Target, ribosome maturation factor RimP from a Chlorobiota bacterium: MPLELPGEIRSLLENACSKQHATLIDAILRGTKERMILELFVDTPEGISLEQCENINRDLLKQSETNAFLDAIRSIEVSSPGVDRPLTHWWQYPRNIGRVLEFTFLNEEIHKHGSYTLLEADEHGIVCRDSKQSKKSGNENTTFSFPYSEIQKAIVKISFN
Starting binder, a minibinder of 74 residues: MEKIQRAFVIEPDEGNPEEALMKLAKRIKEQYGNEDLPEEEFKYKIKRFFGTELSEEDEKKFEEALEKVLKELQ

In silico complex, binder last:
Amino acid sequence: MPLELPGEIRSLLENACSKQHATLIDAILRGTKERMILELFVDTPEGISLEQCENINRDLLKQSETNAFLDAIRSIEVSSPGVDRPLTHWWQYPRNIGRVLEFTFLNEEIHKHGSYTLLEADEHGIVCRDSKQSKKSGNENTTFSFPYSEIQKAIVKISFN
Amino acid sequence: MEKIQRAFVIEPDEGNPEEALMKLAKRIKEQYGNEDLPEEEFKYKIKRFFGTELSEEDEKKFEEALEKVLKELQ
């Protein structure tokens, strides 16, 4: 059975992150019952710092002294989100301007799924271009505007050159 | 019971993939200090950096770079 994170524990984690002016992007409980690992992925509009991650970790360790669920956890890891985590907040997008993202959209008939280069981002939406466009004259300057409400999933796509 | 705390910040690096993987691998190893780092856990953490949707060409480059990095860190 997958390990499940109780809702009251998730709220406790969110509060620990907010003390550092940070947002809990995701939390995962994995491992075995004897060696459970709690992973927190945390971010801010400016980017999470190592000090903020360490402070969150220290806060959770202190809380484990009075919380049985946390006390049962062998390892608590706090880090920036990996590229395998979808962007779920608009303020995560501006730092990724210039990168290629993989998108799925709620209505495929309106917006085609695929890879796009992120050109602009604000709190209402983004402007992109199709990353597969050739450099032929014609479509190389075609841009698309996507409101966040139309995006189902967006993941930063790393490429090797 | 002794508890383990780890903290790190990872920024993707799209320049030289072997250099990016080596830098990431060293940062992960630093969080383990003298502890054994099982290969499966190491690969899990590295995969967070590069995602799961690689082209066949990039997947081959990733595996070649990963093997080199694992060998150098033994």
């Amino acid at each position: 059975m997958p390990l499940e994170l109780p809702g009251e524990i998730r709220s406790l984690l969110e509060n620990a992150c907010s003390k550092q002016h940070a947002t809990l992007i995701d939390a995962i409980l994995r491992g075995t019952k004897e060696r459970m690992i709690l992973e927190l992925f945390v971010d801010t509009p400016e980017g999470i710092s190592l000090e903020q991650c360490e402070n969150i970790n220290r806060d959770l360790l202190k809380q484990s002294e009075t919380n049985a669920f946390l006390d049962a956890i062998r390892s608590i890891e706090v880090s920036s989100p990996g590229v395998d985590r979808p962007l779920t907040h608009w303020w995560q997008y501006p730092r990724n301007i210039g990168r290629v993202l993989e998108f799925t959209f709620l209505n495929e008939e309106i917006h085609k799924h695929g890879s796009y280069t992120l050109l602009e981002a604000d709190e209402h939406g983004i402007v992109c271009r199709d990353s597969k466009q050739s450099k032929k004259s014609g479509n190389e300057n075609t841009t698309f505007s996507f409101p966040y409400s139309e995006i189902q999933k967006a993941i930063v796509k790393i490429s090797f050159n | 019971m002794e508890k383990i705390q780890r903290a790190f910040v990872i920024e993707p690096d799209e320049g030289n993939p072997e250099e990016a993987l080596m830098k990431l691998a060293k940062r992960i190893k630093e969080q383990y200090g003298n502890e054994d780092l099982p290969e499966e856990e190491f690969k899990y953490k590295i995969k967070r950096f590069f995602g799961t949707e690689l082209s066949e060409e990039d997947e081959k480059k990733f595996e070649e770079a990963l093997e080199k990095v694992l060998k150098e860190l033994q």

Where does the binder sit? Its first strand lines up beside the target strand running from S75 to S79, with the target's helical residues N57 and L61 close by. Its second helix faces R30, E39 and F41. Its first and third helices meet F160, near the end of the target chain. The surface is mixed: charged residues such as R30, E77 and D71 lie near greasy ones such as V83, I158 and F160.

Every structure and every binding outcome below comes from computer prediction, and none has been measured.

## Step 1: P17T

What happens when a small polar residue replaces a proline beside an aromatic ring? P17, at the start of the binder's first helix, rests against the target's F160. The mutation puts threonine there.

The design is predicted to bind better, and P17T becomes the current lead. Yet T17 itself only brushes F160 and N161. The gains lie nearby: D13 forms a salt bridge with R99, N16 pairs backbone to backbone with N161, and L21 reaches F160. F8, V9 and E14 each lose a contact, so the contacts do not single out a cause.

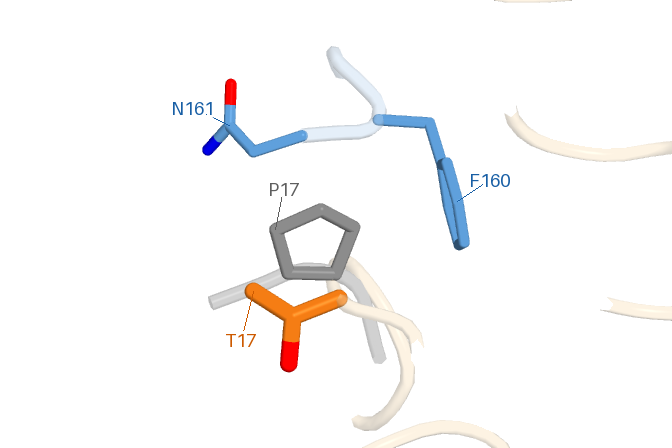
P17T at the start of the binder's first helix, with the old side chain gray, the new one orange and the target's F160 and N161 blue. Only one of the repeated predictions is pictured each time, with dashes for its possible hydrogen bonds; some don't hold up in repeat predictions, and the text doesn't count them.

## Step 2: M1L + R6S + V9L + E41D

How much do charged side chains matter here? In the current lead, M1 touches R74 and V9 touches S49 and L50. R6 forms a salt bridge with E77 and a hydrogen bond with S75, while its backbone bonds to N57, I76 and V78. E41, on the second helix, forms a salt bridge with R30. All four change together.

Computed binding goes down sharply, and the current lead stays. S6 keeps the backbone bonds but loses the salt bridge, and D41 only grazes R30. L9 gains I48, while L1 touches nothing lasting. Lost charge pairing probably contributes, but the four mutations cannot be separated.

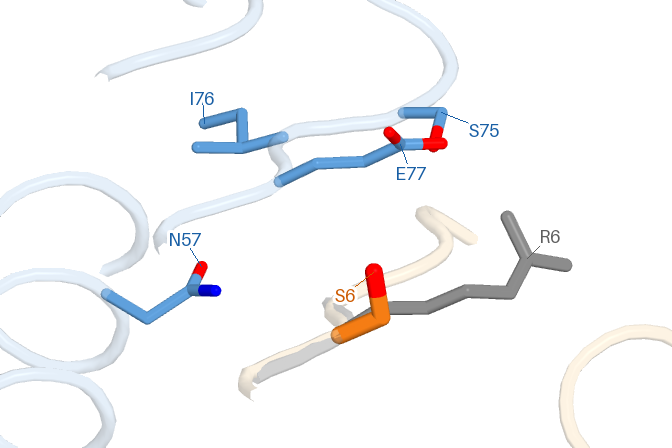
R6S on the binder's first strand, with the target's N57, S75, I76 and E77.

## Step 3: Q5M

Can a greasy side chain replace an amide next to an asparagine? Q5, on the first strand, lies against N57 and L61. Its side chain hydrogen-bonds to both the side chain and the backbone of N57.

The calculation disfavors the mutation, so Q5 remains. M5 still touches N57 and L61 and adds I76, but both side-chain hydrogen bonds are gone. Methionine cannot replace glutamine's polar pairing with N57, which is a likely reason. K3 also loses its salt bridge with D71.

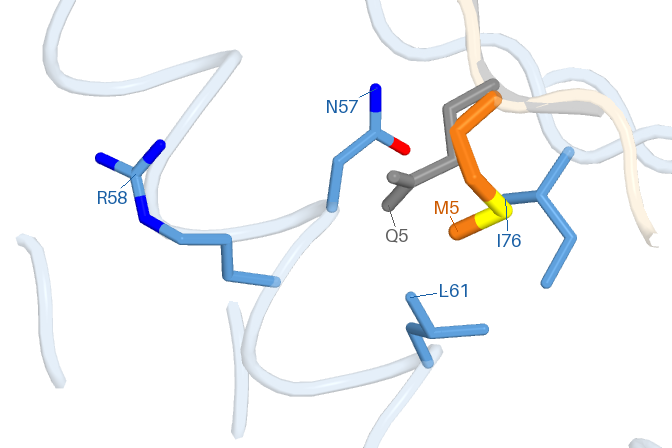
Q5M on the first strand, with the target's N57, R58, L61 and I76.

## Step 4: G15E

Is there room, and a partner, for a charge just before the first helix? G15 lies in a loop, close to F160 but making little of it. The mutation adds a long acidic side chain.

A predicted loss follows, and the current lead is unchanged. E15 finds no lasting partner on the target. N16 now bonds to the backbone of S159 and touches F160, but D13 loses its salt bridge with R99 and F50 loses I158. An added charge with nothing to pair with may be part of the cost.

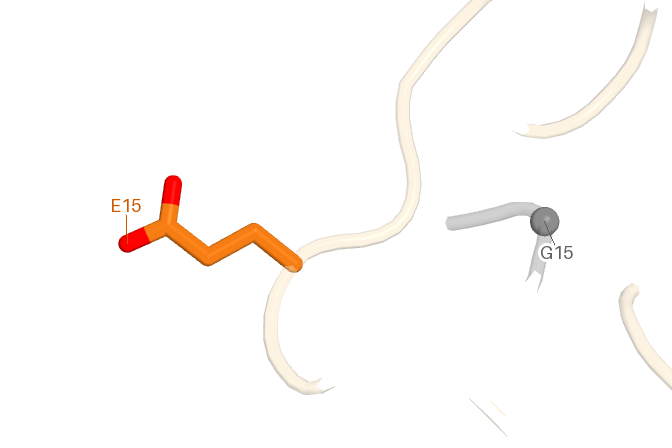
G15E in the loop before the first helix, with the old binder laid onto the new pose and no target residue close enough to draw.

## Step 5: E14P

What if the neighboring loop residue gives up its charge instead? E14 has no lasting contact in the current lead, though V83 and I158 are not far away. The mutation makes it proline.

This one is favored by the calculation, and E14P joins P17T in the current lead. P14 now rests against V83, R99, V156 and I158, and its backbone pairs with that of S159. A compact, uncharged side chain plausibly suits this largely greasy patch better than glutamate does. T17 also gains a hydrogen bond to the backbone of S159, although D13 gives up its salt bridge with R99.

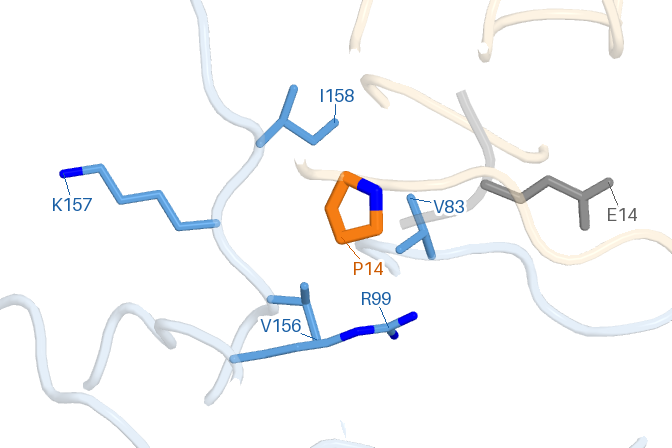
E14P in the loop before the first helix, with the old binder laid onto the new pose and the target's V83, R99, V156, K157 and I158.

## Step 6: V9P

Would proline serve equally well at the end of the first strand? V9 sits in the loop there, against the target's L50.

The answer is no: V9P is predicted to bind worse, and V9 stays. P9 actually touches more, meeting I48, S49 and L50, so its own contacts do not explain the result. Losses appear elsewhere: Q5 no longer hydrogen-bonds to the side chain of N57, A7 leaves E54, and the backbone of R48 lets go of R85.

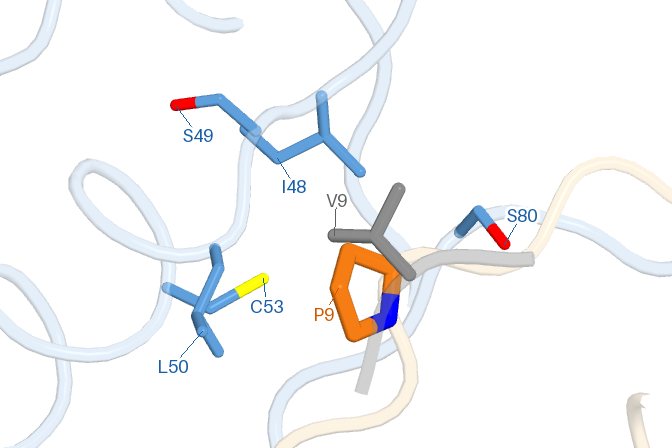
V9P just after the first strand, with the target's I48, S49, L50, C53 and S80.

## Step 7: T17Y

F160 is aromatic, so should its neighbor be aromatic too? T17 now touches F160 and hydrogen-bonds to the backbone of S159. Tyrosine is far larger.

Computed binding goes down by a large margin, and T17 is kept. Y17 reaches both I158 and F160 but loses the bond to S159. Nearby, P14 loses V156 and its own backbone pairing with S159. The bulk of the ring may disturb this close-fitting corner.

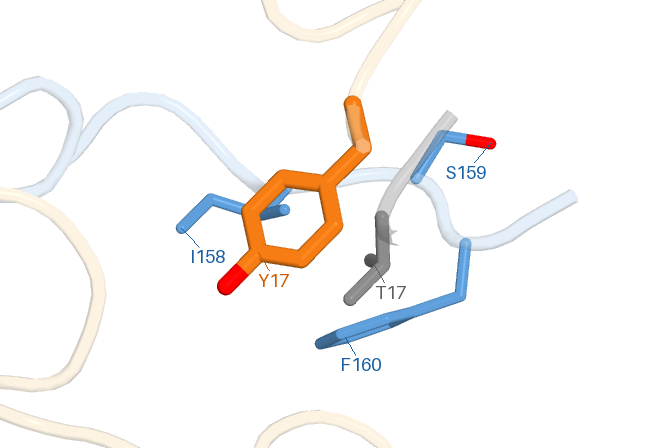
T17Y on the first helix, with the target's I158, S159 and F160.

## Step 8: L54R

Can an arginine take the place of a leucine beside F160? L54, in the loop before the third helix, lies against that ring.

The mutation is strongly disfavored by the calculation, and the current lead holds. R54 touches I158 instead of F160. D13 regains its salt bridge with R99, but P14 loses R99, V156 and its backbone bond to S159. Placing a positive charge where a greasy side chain met a greasy ring is a reasonable explanation.

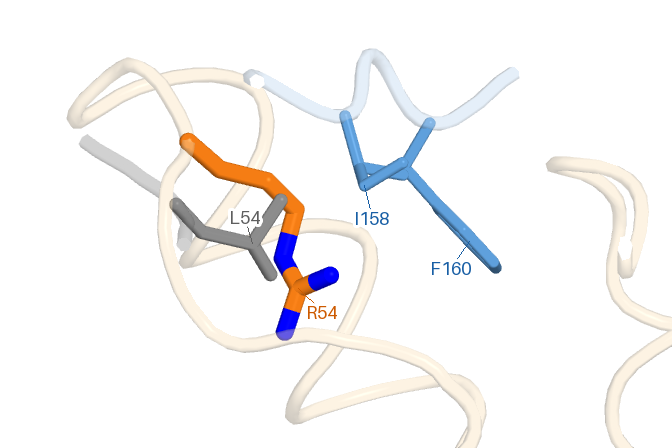
L54R in the loop before the third helix, with the old binder laid onto the new pose and the target's I158 and F160.

## Step 9: E2A + T17I + Y44F + E53H

Which of these four side chains does the interface need? E2 uses only its backbone, bonding to R74. T17 holds the S159 backbone and touches F160. Y44 hydrogen-bonds to R30 and E39. E53 forms a salt bridge with K153, touches P86 and I155, and bonds to D84 through its backbone.

The combination is predicted to bind far worse and is not carried forward. A2 keeps its backbone bond and I17 still touches F160, but F44 loses both hydrogen bonds and H53 loses every lasting contact. Lost polar pairing may well contribute, though no single mutation can be blamed.

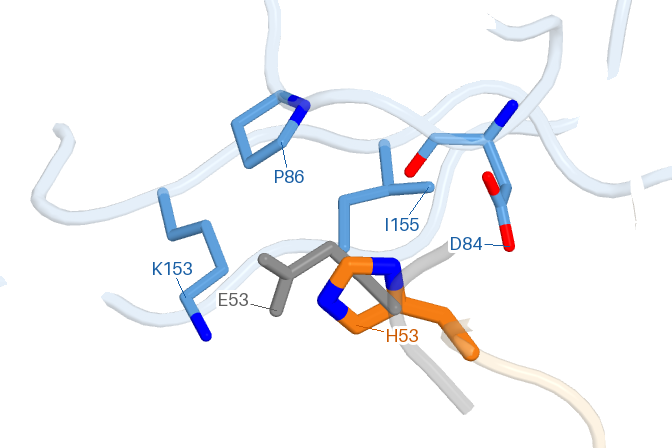
E53H in the loop before the third helix, with the target's D84, P86, K153 and I155.

## Step 10: E53S

And if E53 alone changes, to a short polar residue? Its salt bridge with K153, its backbone bond to D84 and its contacts with P86 and I155 are all at stake.

The calculation sees no clear change, so E53 stays. S53 gives up K153 and P86 but keeps I155 and the backbone bond to D84, and its side chain adds a hydrogen bond to the backbone of D84. That new bond may offset the lost salt bridge.

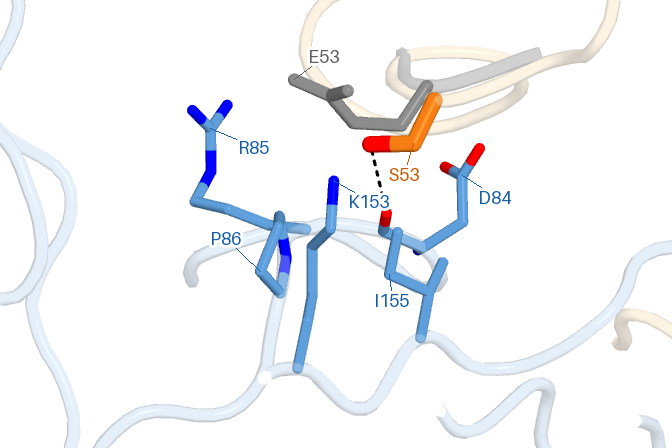
E53S in the loop before the third helix, with the target's D84, R85, P86, K153 and I155.

## Step 11: A7Y + F8Y + F49W + F50Y

Do more and larger aromatic rings help? A7 touches C53 and E54. F8 pairs through its backbone with V78 and S80. F49 touches S79 and G82 and pairs by backbone with V83, while F50 touches V83 and I158.

Together they bring a large predicted loss, and the current lead stands. Y7 gains L50, V78 and a hydrogen bond to E54, and Y8 gains S79. But W49 loses its backbone bond to V83, Y50 trades V83 and I158 for F160, and P14 loses V83, R99 and V156. Added bulk may displace the loops, though the mutations are not separated.

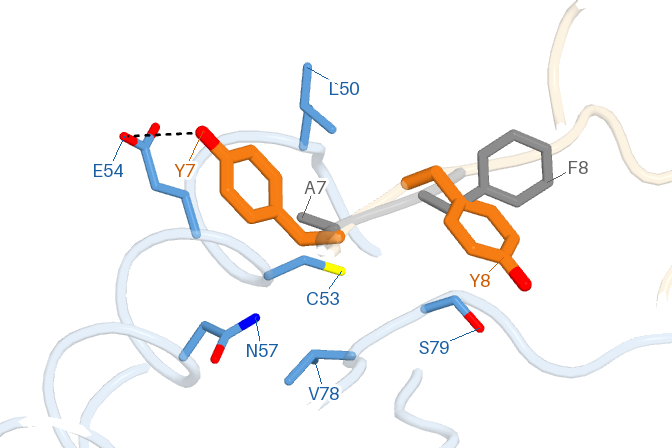
A7Y and F8Y on the first strand, with the target's L50, C53, E54, N57, V78 and S79.

## Step 12: F8I

Does position 8 need a ring at all? F8 meets the target through backbone bonds to V78 and S80.

Computed binding stays about level, and F8 is retained. I8 keeps both backbone bonds and touches S79, while V9 reaches I48. Since the backbone does most of the work here, either greasy side chain seems acceptable.

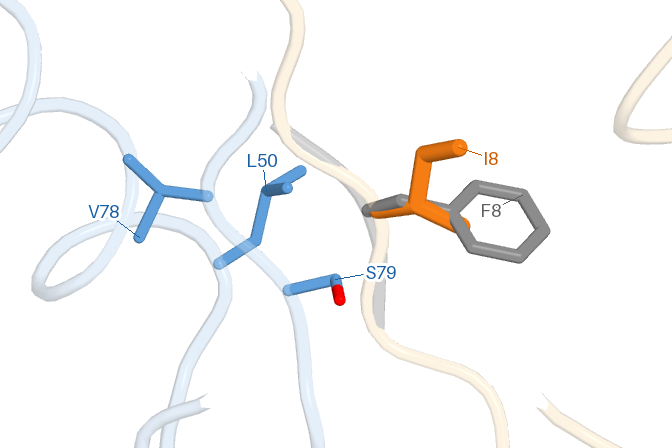
F8I on the first strand, with the target's L50, V78 and S79.

## Step 13: E2V + K3F + E41L + F50I

What if charged residues at the edges turn greasy? E2 bonds to R74 through its backbone. K3 forms a salt bridge with D71, and its side chain also bonds to the backbones of D71 and I73. E41 pairs with R30, and F50 touches V83 and I158.

The set is predicted to bind far worse, leaving the current lead as it was. V2 touches L61, and F3 keeps only a backbone pairing with R74. L41 and I50 hardly meet their old partners, and P14 loses V83, R99 and V156. Two lost salt bridges are a likely part of the cost, but the shares are unknown.

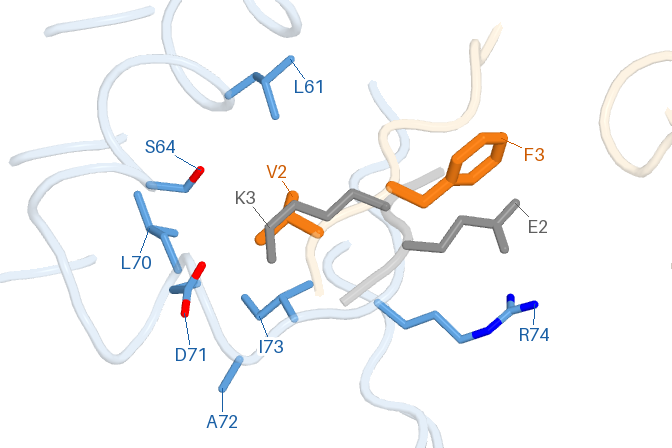
E2V and K3F near the start of the binder, with the target's L61, S64, L70, D71, A72, I73 and R74.

## Step 14: E53D

If serine is tolerated at position 53, is aspartate, which keeps the charge? E53 still holds K153, D84, P86 and I155.

Here the drop in computed binding is large, and E53 remains. D53 keeps the salt bridge with K153 but loses the backbone bond to D84 and the contacts with P86 and I155. S53 did the reverse, keeping D84 and I155 without the charge. Those contacts may therefore matter more than the salt bridge.

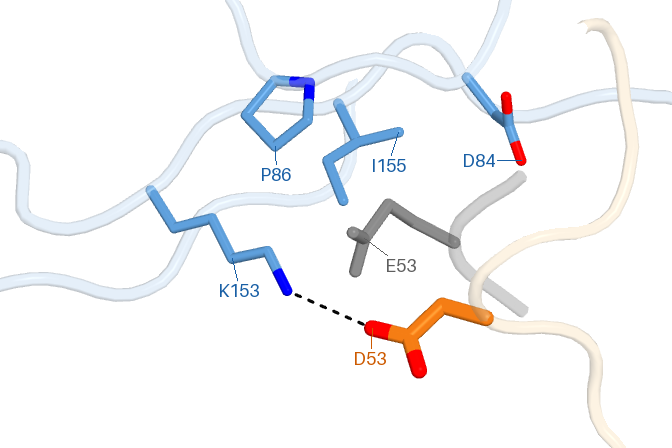
E53D in the loop before the third helix, with the target's D84, P86, K153 and I155.

## Step 15: Q5M + R6F + P14R + E41Y

Could new contacts make up for lost polar ones? Q5 bonds to N57, R6 pairs with E77, P14 fills the patch around V83 and I158, and E41 pairs with R30.

The combination is heavily disfavored by the calculation and is dropped. M5 again gains I76 without the N57 side-chain bonds. F6 touches E77 but cannot pair with its charge, and R14 loses all lasting contact. Y41 swaps R30 for I37 and a hydrogen bond to E77. Lost charge pairing is a plausible factor, but the result belongs to the whole set.

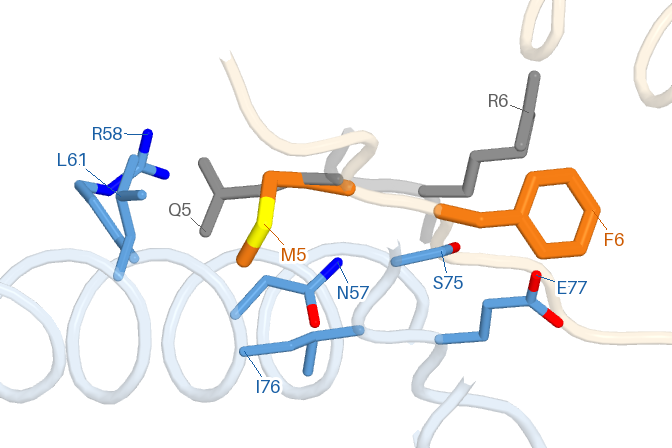
Q5M and R6F on the first strand, with the target's N57, R58, L61, S75, I76 and E77.

## Step 16: I10F + T17P + F42L + F49H

What does this set do around the second helix? I10 bonds to S80 through its backbone. T17 touches F160 and holds the backbone of S159. F42 has no lasting target contact. F49 touches S79 and G82 and pairs by backbone with V83.

The set is predicted to bind better, and all four mutations enter the current lead. F10 keeps its backbone bond, and P17 touches I158, S159 and F160. L42 still meets nothing on the target. H49 keeps V83, touches F41 and adds a side-chain hydrogen bond to the backbone of S80. That polar bond may help, but no mutation here is tested alone.

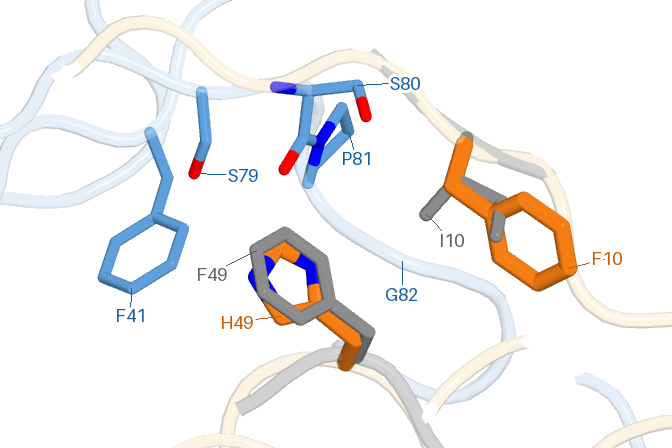
I10F and F49H near the target's F41, S79, S80, P81 and G82.

## What this target wants

The last lead is the overall best, and it is predicted to bind far better than the start. It differs by I10F, E14P, F42L and F49H, with position 17 back to proline.

Final binder: MEKIQRAFVFEPDPGNPEEALMKLAKRIKEQYGNEDLPEEELKYKIKRHFGTELSEEDEKKFEEALEKVLKELQ

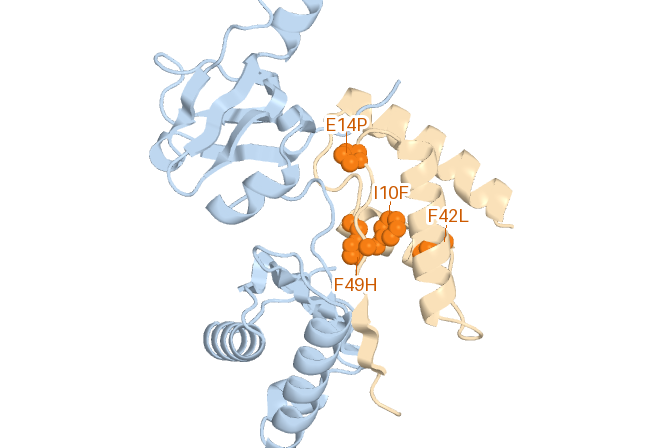
The whole complex, with the target pale blue, the binder pale orange and the side chains that differ from the start shown as orange spheres.

What do the predictions favor? Along the first strand, they favor a polar side chain at position 5 that can bond to N57; methionine alone costs binding. Arginine at 6 to pair with E77, lysine at 3 for D71 and glutamate at 41 for R30 look valuable too, but their replacements were tested only in groups. Position 8 accepts phenylalanine or isoleucine, while position 9 favors valine over proline.

Around V83, I158 and F160, the predictions favor compact, uncharged residues: proline at 14 and leucine at 54. Glutamate at 15 and arginine at 54 are best avoided. Position 17 is less settled, since threonine beat proline at first, yet proline returned within a favorable group. Tyrosine there is a poor choice.

At 53, glutamate or serine suits the loop near D84 and I155, and aspartate does not. Histidine at 49 is promising but untested alone. Overall, the predictions favor matching the target's charges, keeping the greasy corner free of unpaired charge, and not assuming that a bigger side chain or an extra contact means better binding.